An arginine reaches out from a loop on a small Nocardia protein, annotated as a hypervirulence associated protein TUDOR domain-containing protein. Around it lie short strands and an acidic, glycine-rich loop. The binder facing this site is an antibody Fv, with a heavy chain (HC) and a light chain (LC).

The target: MGEVFAVGDRIEWWSDIDGGPAEPGDPGAKKHTGTVASVHRNPNDDRQVVAYLVTSRSGVAGTYTTTVRPDLHRPTAATS

The starting binder: VH: QVQLQQPGAELVKPGASVKMSCKASGYTSLFTADTWVKQRPGQGLEWIGDIFALFDIINYNEKFKSKATLTVDTSSSTAYMQLRSLTSEDSAVYYCARARESYYLYAYTMAYWGQGTSVTVSS VL: DIVLTQSPVSLAVSLGQRATISCRASESLLYYIFQLLYWYQQKPGQAPKLLIYRASKLESGIPARFSGSGSRTDFTLTIHPVEADDVATYYCQQNRQLPYTFGGGTKLEIK

Computed backbone of the complex, before any changes:
């Protein structure tokens, strides 16, 4: 995927309960949004983003951090 | 299947340093953490710290921050812990553990354990 | 620091009976939707072995007679039926808040 996000960008993606990739409509799939906290690149190819650390908030569970992988989760820009 | 190999024993003098290894074999992933745990003879388990090499995150138990240094050589899939200024209080078994791959950074599971390095600080 | 208090310190259980080990946390271990409480078995001279992750999930390869339950601050490891191979020390561990901590351990013996 061509879009690369920066620290501070808000992104959205779908995942299962364990945080793995999921499609909209899959049983148990949920849409998540969060703010990119850091960008992590392949140590052998710095043009390739392999993960974002993303900070999200849940009204009940508070703040949590997850990894979002461009090739698995295929995140898109979120609109606030 | 991940297997972690640690040297079995280290005999060291007071005041010296020791650097011990934890070499992973089998399945490898960038999305893991390496954890170190201390156990003195006949006593419980103490968390020393962890390192998330991909994310450049290292967390130390404050109790060990001046004692231990954690590093990872990702090309050899080997984690290291160096203990400095050794005293008899440092005589213990030191375990490494590696997290099963997890999408939630701070909800990881220490699924794979080395058999431990027995450090004896004497004379 | 989050203190994990295990009880009892030791117990003796007859073969085939139920062993119940408690772990109480000084603060809630809830992180997002996960209870960050783990159970390990350790036999003399061996590394800890993971039994239960995230409070109630059975690790692959662990017999179903091990189960975990609880939430927030009160957690239980149950072994039923107890077998001779279960003689060991059992530890709970949290990774909700740095520094991560272990309980003091519970020794299980066969009477």
């Amino acid at each position: 995927m061509g879009e690369v996000f920066a620290v501070g960008d808000r992104i959205e993606w779908w995942s299962d309960i364990d945080g793995g990739p999921a499609e909209p409509g899959d049983p148990g799939a949920k849409k998540h949004t969060g703010t990119v906290a850091s960008v992590h690149r392949n140590p052998n190819d710095d043009r390739q983003v392999v993960a974002y650390l993303v900070t999200s908030r849940s009204g009940v569970a508070g703040t949590y951090t997850t990894t979002v992988r461009p090739d698995l989760h295929r995140p898109t820009a979120a609109t606030s | 299947q991940v297997q972690l190999q640690q040297p079995g024993a280290e005999l060291v003098k007071p005041g010296a340093s020791v650097k011990m290894s934890c070499k992973a074999s089998g399945y490898t992933s960038l999305f893991t953490a390496d954890t170190w745990v201390k156990q003195r003879p006949g006593q419980g388990l103490e968390w020393i710290g962890d390192i998330f090499a991909l994310f450049d995150i290292i967390n130390y138990n404050e109790k060990f921050k001046s004692k231990a240094t954690l590093t990872v050589d990702t090309s050899s899939s080997t984690a290291y812990m160096q203990l400095r200024s050794l005293t008899s209080e440092d005589s213990a078994v030191y375990y490494c553990a590696r997290a099963r791959e997890s999408y939630y950074l701070y909800a990881y599971t220490m699924a794979y354990w080395g058999q431990g390095t027995s450090v004896t600080v004497s004379s | 620091d989050i203190v994990l208090t295990q009880s009892p310190v030791s117990l003796a259980v007859s073969l085939g009976q139920r062993a119940t080990i408690s772990c109480r946390a000084s603060e809630s271990l809830l992180y997002y939707i996960f209870q960050l409480l783990y159970w390990y078995q350790q036999k003399p001279g061996q590394a800890p072995k993971l039994l239960i992750y995230r409070a109630s999930k059975l690790e692959s390869g662990i017999p179903a007679r091990f189960s975990g339950s609880g939430s927030r601050t009160d957690f239980t490891l149950t072994i039923h039926p107890v077998e001779a191979d279960d003689v060991a020390t059992y530890y709970c561990q949290q990774n909700r808040q740095l520094p991560y901590t272990f309980g003091g351990g519970t020794k299980l013996e066969i009477k």

Binder residues carry HC or LC and are numbered sequentially along each chain, while unprefixed residues belong to the target. Every structure and binding outcome here comes from computed predictions, not measurements. Each step is compared with the baseline, the best design up to that point.

Would valine in place of HC Ile57, asparagine in place of HC Tyr103 and valine in place of LC Tyr31 compromise the binder's hold? Yes, the predicted hold is far weaker. HC Asn103 stays against Gly19 and His73 but gives up the ring's contacts with Gly20 and Arg69. LC Val31 loses both the packing on Tyr64 and the hydrogen bond to the Thr65 backbone. HC Ile57 only grazed the target, so the missing tyrosines are the likelier causes.

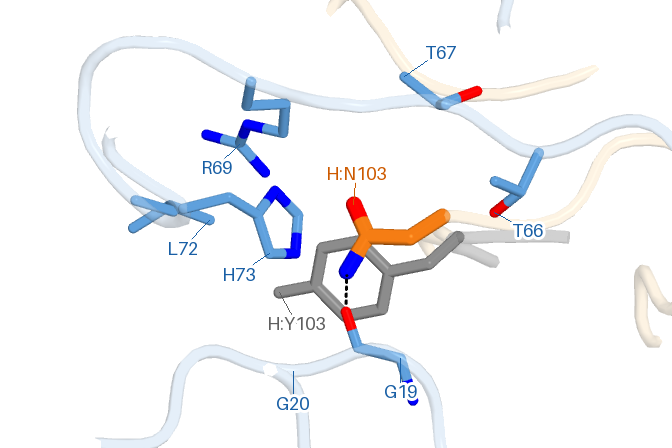
Asparagine in place of HC Tyr103 near Gly19, Arg69 and His73, with the old side chain gray, the new one orange and target residues blue. Each close-up shows one of several predicted models, with close polar atoms joined by dashes; the text goes by what most predictions agree on, which may be fewer bonds.

Does arginine in place of HC Glu101 raise binding? No, it lowers predicted binding. The glutamate lies against Arg69 and forms a salt bridge with it. Its replacement finds no lasting contact, and HC Tyr103 also slips off Arg69. Swapping an attractive charge pair for two positive charges probably explains the drop.

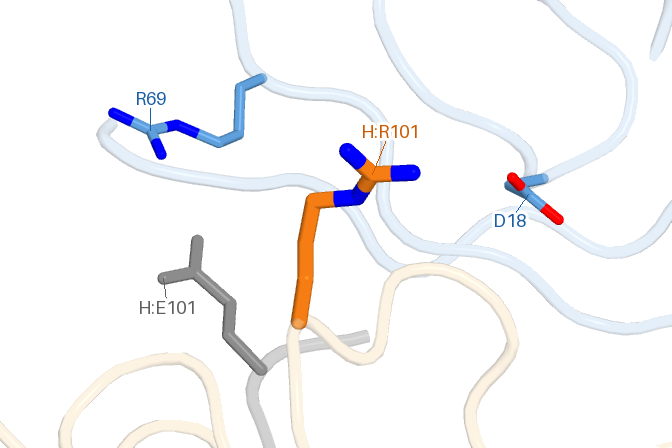
Arginine in place of HC Glu101, with the target's Asp18 and Arg69.

Imagine tyrosine in place of HC Phe55, aspartate in place of HC Glu101 and leucine in place of HC Tyr104. How would affinity compare? It is predicted to be lower. HC Tyr55 loses Ala51, and the shorter HC Asp101 keeps the salt bridge but no longer packs on Arg69. HC Leu104 holds only Asp18, where the ring also covered Gly19, Tyr64 and Thr66. Each mutation sheds some packing, so none can be singled out.

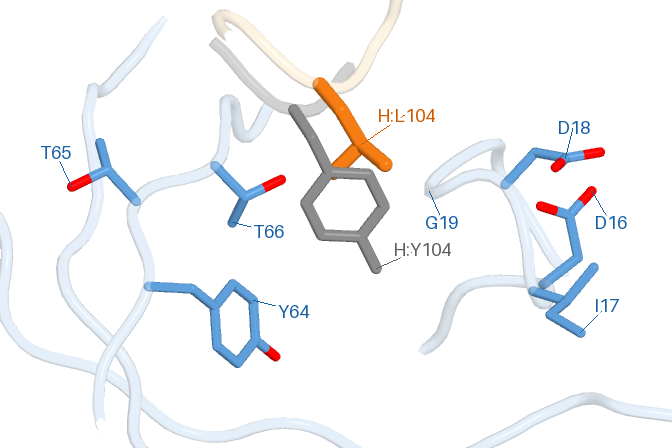
Leucine in place of HC Tyr104, with Asp18, Gly19, Tyr64 and Thr66.

With threonine in place of HC Tyr104, is binding weaker or stronger? Much weaker, the prediction says. The tyrosine spans the gap between the Asp18 loop and the strand bearing Tyr64 and Thr66. Threonine merely brushes Asp18, Thr66 and Thr67, and the neighboring HC Tyr103 loses His73. This spot seems to need a broad side chain to fill it.

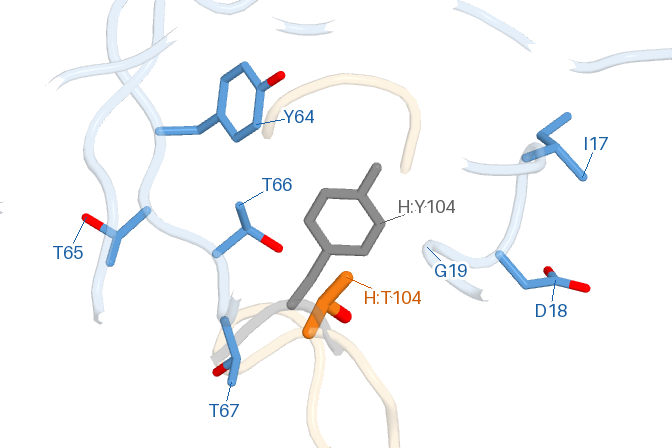
Threonine in place of HC Tyr104, with Asp18, Gly19, Tyr64 and Thr66.

Does glycine in place of HC Phe55 make for a better binder? No, modelled binding falls sharply. The phenylalanine, in the second HC binding loop, rests on a patch formed by His40, Ala51, Leu53 and Thr67. Glycine has no side chain to offer this largely nonpolar surface, and HC Leu54 comes away from Vals neighbor's side as well, losing Val50. The ring probably anchors this part of the loop.

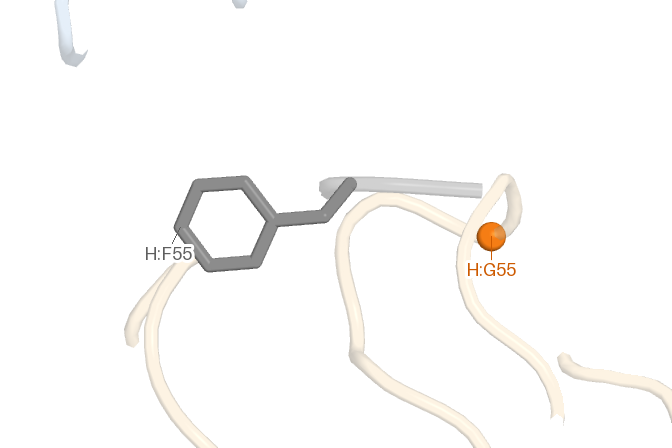
Glycine in place of HC Phe55, with the old binder laid onto the new pose.

Is isoleucine in place of HC Leu105 likely to loosen the grip? No, the predicted grip tightens. Both isomers pack on Leu53, but with isoleucine the adjacent HC Tyr106 reaches Thr65, while HC Phe55 loses Thr67. Branching closer to the backbone may settle the third HC loop more favorably, though the contacts alone do not show why. HC Ile105 joins the baseline.

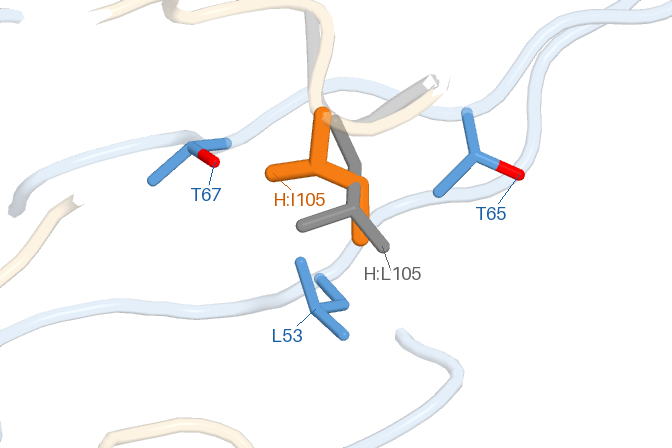
Isoleucine in place of HC Leu105, with Leu53, Thr65 and Thr67.

Will phenylalanine in place of HC Tyr104 increase binding? Predicted binding is flat. The new ring covers Asp18, Gly19, Tyr64 and Thr66 just as the old one did. Set beside the threonine result, this suggests that the ring does the work and the hydroxyl adds little. The baseline keeps its tyrosine.

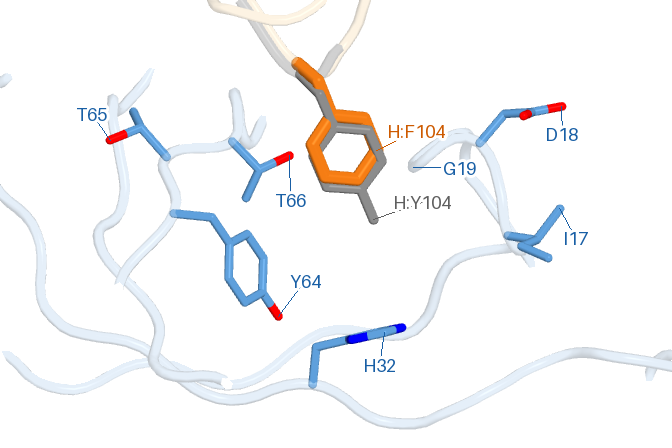
Phenylalanine in place of HC Tyr104, with Asp18, Gly19, Tyr64 and Thr66.

Suppose the only change is alanine in place of HC Leu54. What happens to affinity? Computed affinity is roughly unchanged. Leucine packs on His40 and Val50, and its backbone hydrogen-bonds to His40, whereas alanine just skims the histidine. The contacts do not explain why that loss costs so little. Leucine stays for now.

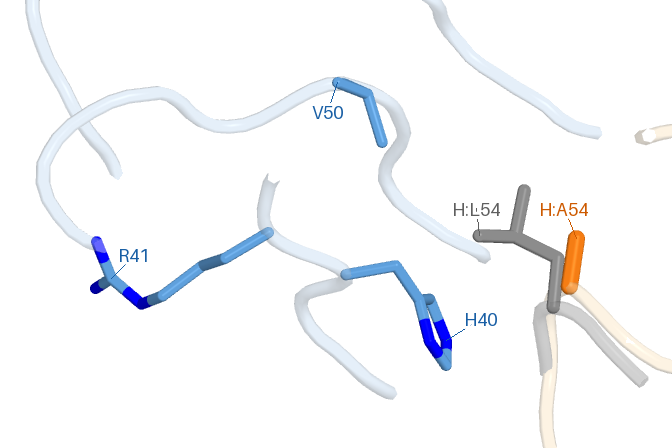
Alanine in place of HC Leu54, with His40, Arg41 and Val50.

Would glutamine in place of HC Phe31, isoleucine in place of HC Leu54 and tyrosine in place of HC Phe55 weaken binding or strengthen it? They are expected to weaken it greatly. HC Gln31 hydrogen-bonds to Arg69 but abandons Ala51 and Thr67. HC Ile54 stops packing on His40 and Val50, and HC Tyr55 adds a hydrogen bond to Thr67. The new polar contacts apparently fail to repay the lost packing, although the blame cannot be divided.

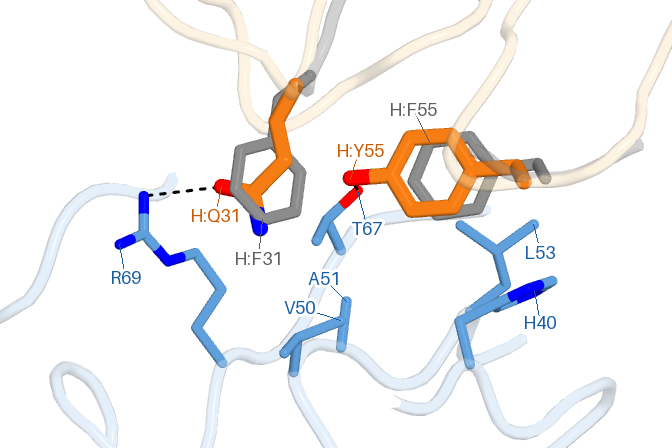
Tyrosine in place of HC Phe55 and glutamine in place of HC Phe31, with His40, Leu53, Thr67 and Arg69.

Does asparagine in place of LC Tyr32 help? No, predicted binding is far worse. In the baseline, this tyrosine of the first LC loop lies across Ser58, Ala61 and Tyr64. Asparagine still meets Tyr64 and hydrogen-bonds to Ser58, but it covers less surface. A small amide, which must shed water to make its bond, is probably a poor trade for the ring.

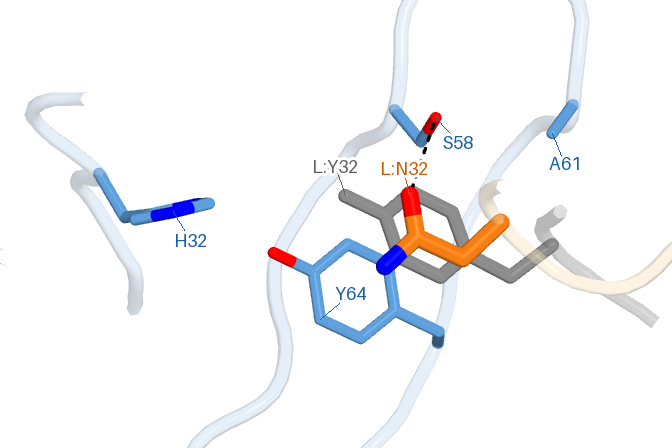
Asparagine in place of LC Tyr32, with Ser58, Ala61 and Tyr64.

Would tyrosine in place of HC Phe31, leucine in place of HC Tyr103 and leucine in place of LC Tyr31 undermine the hold? Yes, the modelled hold weakens. HC Tyr31 gains a hydrogen bond to the Val50 backbone. However, HC Leu103 retains only the backbone pairing with Thr67, losing Gly19, Gly20, Arg69 and His73. LC Leu31 still touches Tyr64 but cannot bond to Thr65. The leucines look like the more probable culprits.

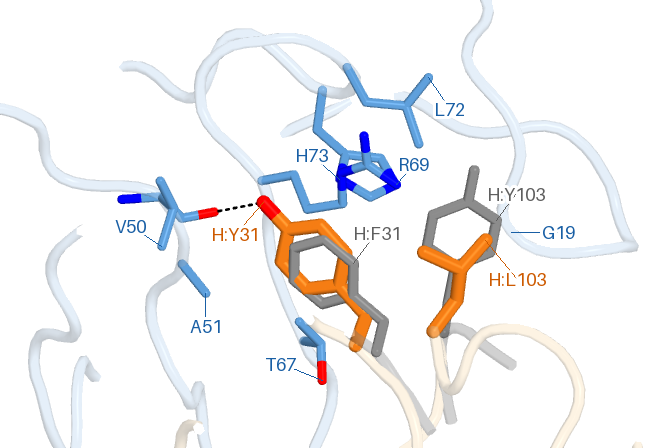
Leucine in place of HC Tyr103 and tyrosine in place of HC Phe31, with Gly19, Val50, Arg69 and His73.

Do tyrosine in place of HC Phe31, glutamine in place of HC Ala53 and phenylalanine in place of HC Tyr103 raise binding? They do, in the prediction. HC Phe103 keeps the tyrosine's packing and adds Leu72, which may suit a ring without a polar tip. HC Tyr31 again bonds to the Val50 backbone, and HC Phe55 regains Ala51 and Thr67. Position 53 of the HC makes no steady contact before or after. The credit belongs to the set, and all three mutations carry forward.

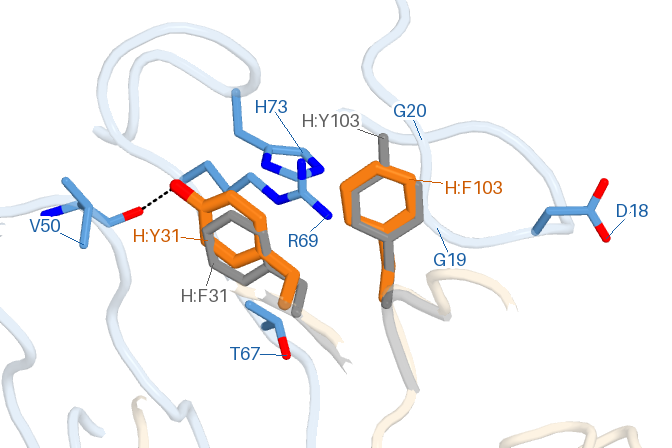
Phenylalanine in place of HC Tyr103 and tyrosine in place of HC Phe31, with Gly19, Gly20, Val50, Arg69 and His73.

Picture phenylalanine in place of HC Leu54 and threonine in place of HC Ser102. Where does affinity land? Above the baseline, as computed. HC Phe54 packs on His40 and Val50 without leucine's backbone hydrogen bond, and HC Thr102 loses serine's faint touch on Thr67. Elsewhere, LC Tyr32 gains His32 while HC Tyr31 lets go of Val50. The larger ring may cover its patch better, but these mixed changes give no clear explanation. Both mutations enter the baseline.

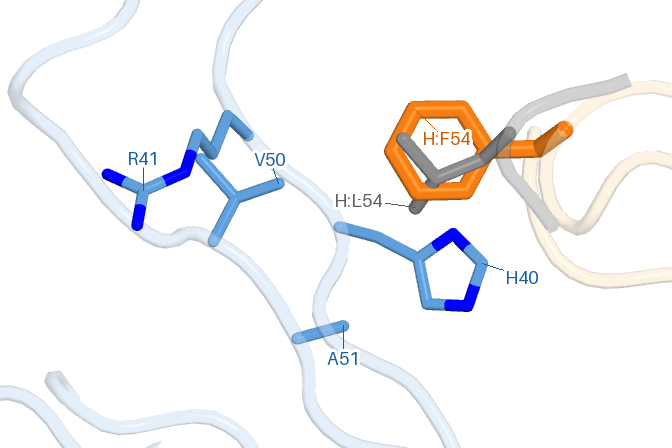
Phenylalanine in place of HC Leu54, with His40, Val50 and Ala51.

Is binding weaker or stronger with phenylalanine back in place of HC Tyr31? Probably neither, as the two are predicted to be about equal. Either ring packs on Arg69. The bond to Val50 has already gone in this baseline, so the hydroxyl seems to have little left to do. Tyrosine is retained.

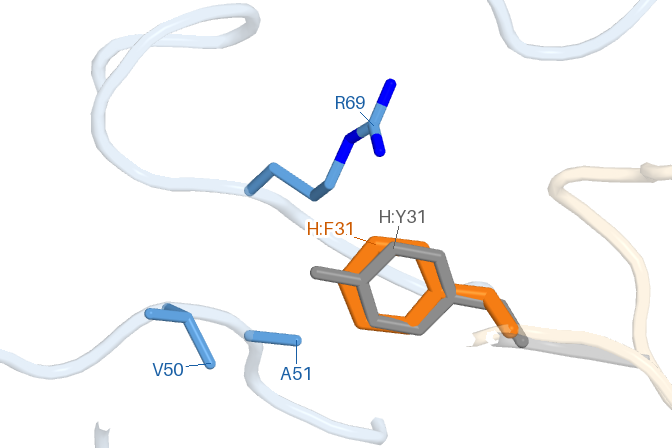
Phenylalanine in place of HC Tyr31, with Val50, Ala51 and Arg69.

Does histidine in place of HC Phe103 improve things? No, predicted binding goes down. Histidine preserves the backbone pairing with Thr67 and the contacts with Gly19 and His73, but loses Gly20, Arg69 and Leu72. Its smaller, more polar ring seems to fill this niche less well.

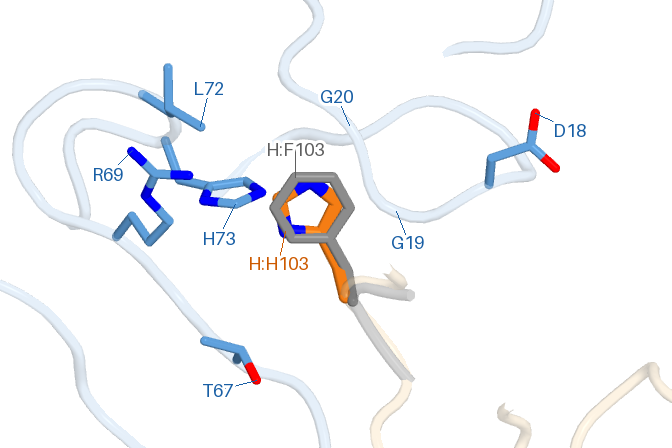
Histidine in place of HC Phe103, with Gly19, Gly20, Arg69, Leu72 and His73.

Could leucine in place of HC Phe103 and threonine in place of LC Tyr31 compromise the hold? Yes, the predicted loss is large. The variant has no reliably modelled position on the target, so its contacts cannot be read. Removing one ring from beside Gly19 and His73 and another from Tyr64 may leave too little to orient the antibody.

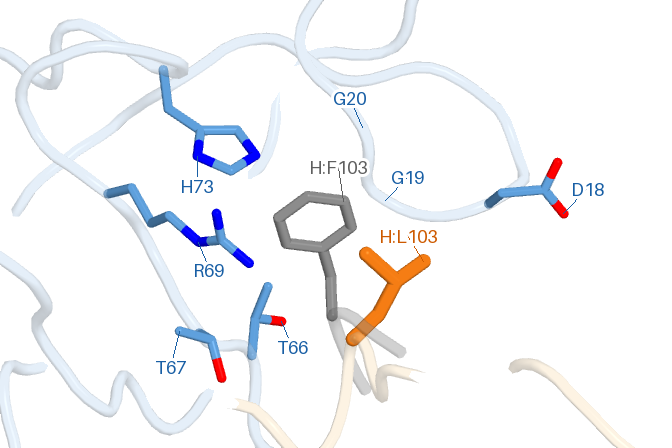
Leucine in place of HC Phe103, with the variant laid onto the earlier design's pose near Gly19, Arg69 and His73.

Does phenylalanine in place of LC Tyr31 lift binding? No, computed binding drops steeply. The ring still packs on Tyr64, but the hydrogen bond to the Thr65 backbone disappears with the hydroxyl. That bond is the likely reason, and every other replacement tried here also removes the tyrosine and appears in a weaker design.

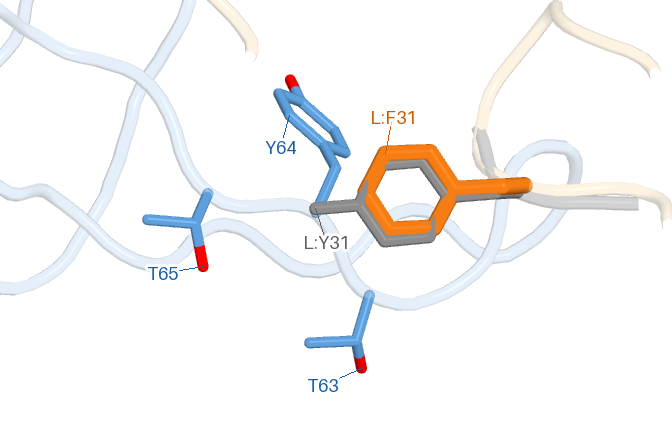
Phenylalanine in place of LC Tyr31, with Thr63, Tyr64 and Thr65.

The best design overall carries HC Tyr31, Gln53, Phe54, Thr102, Phe103 and Ile105, with the LC unchanged. It is predicted to bind far better than the start, with a confidently modelled interface.

Its sequence: VH: QVQLQQPGAELVKPGASVKMSCKASGYTSLYTADTWVKQRPGQGLEWIGDIFQFFDIINYNEKFKSKATLTVDTSSSTAYMQLRSLTSEDSAVYYCARARETFYIYAYTMAYWGQGTSVTVSS VL: DIVLTQSPVSLAVSLGQRATISCRASESLLYYIFQLLYWYQQKPGQAPKLLIYRASKLESGIPARFSGSGSRTDFTLTIHPVEADDVATYYCQQNRQLPYTFGGGTKLEIK

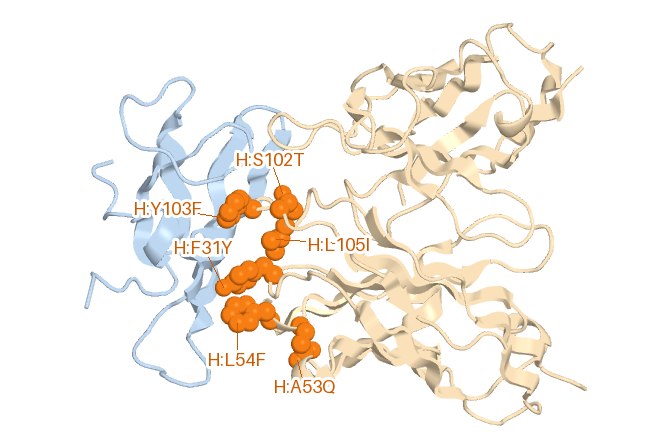
The final complex, with the target pale blue, the binder pale orange and side chains that differ from the start as orange spheres.

For this target, the predictions favor broad aromatic side chains. HC 103 suits phenylalanine against Gly19, Gly20, Arg69, Leu72 and His73, while HC 104 takes phenylalanine or tyrosine between Asp18 and Tyr64. HC Phe55 covers His40 and Leu53, with HC Ile105 also on Leu53. HC 54 is more forgiving, though the best design has a ring there too. Arg69 is best met by an acid at HC 101 and either ring at HC 31. On the LC, tyrosines at 31 and 32 lie against Tyr64, and the first appears to need its hydroxyl for the Thr65 backbone. The changes to avoid are a positive charge facing Arg69, the loss of that hydroxyl, and small or polar substitutes for the main rings, even when they bring a new hydrogen bond.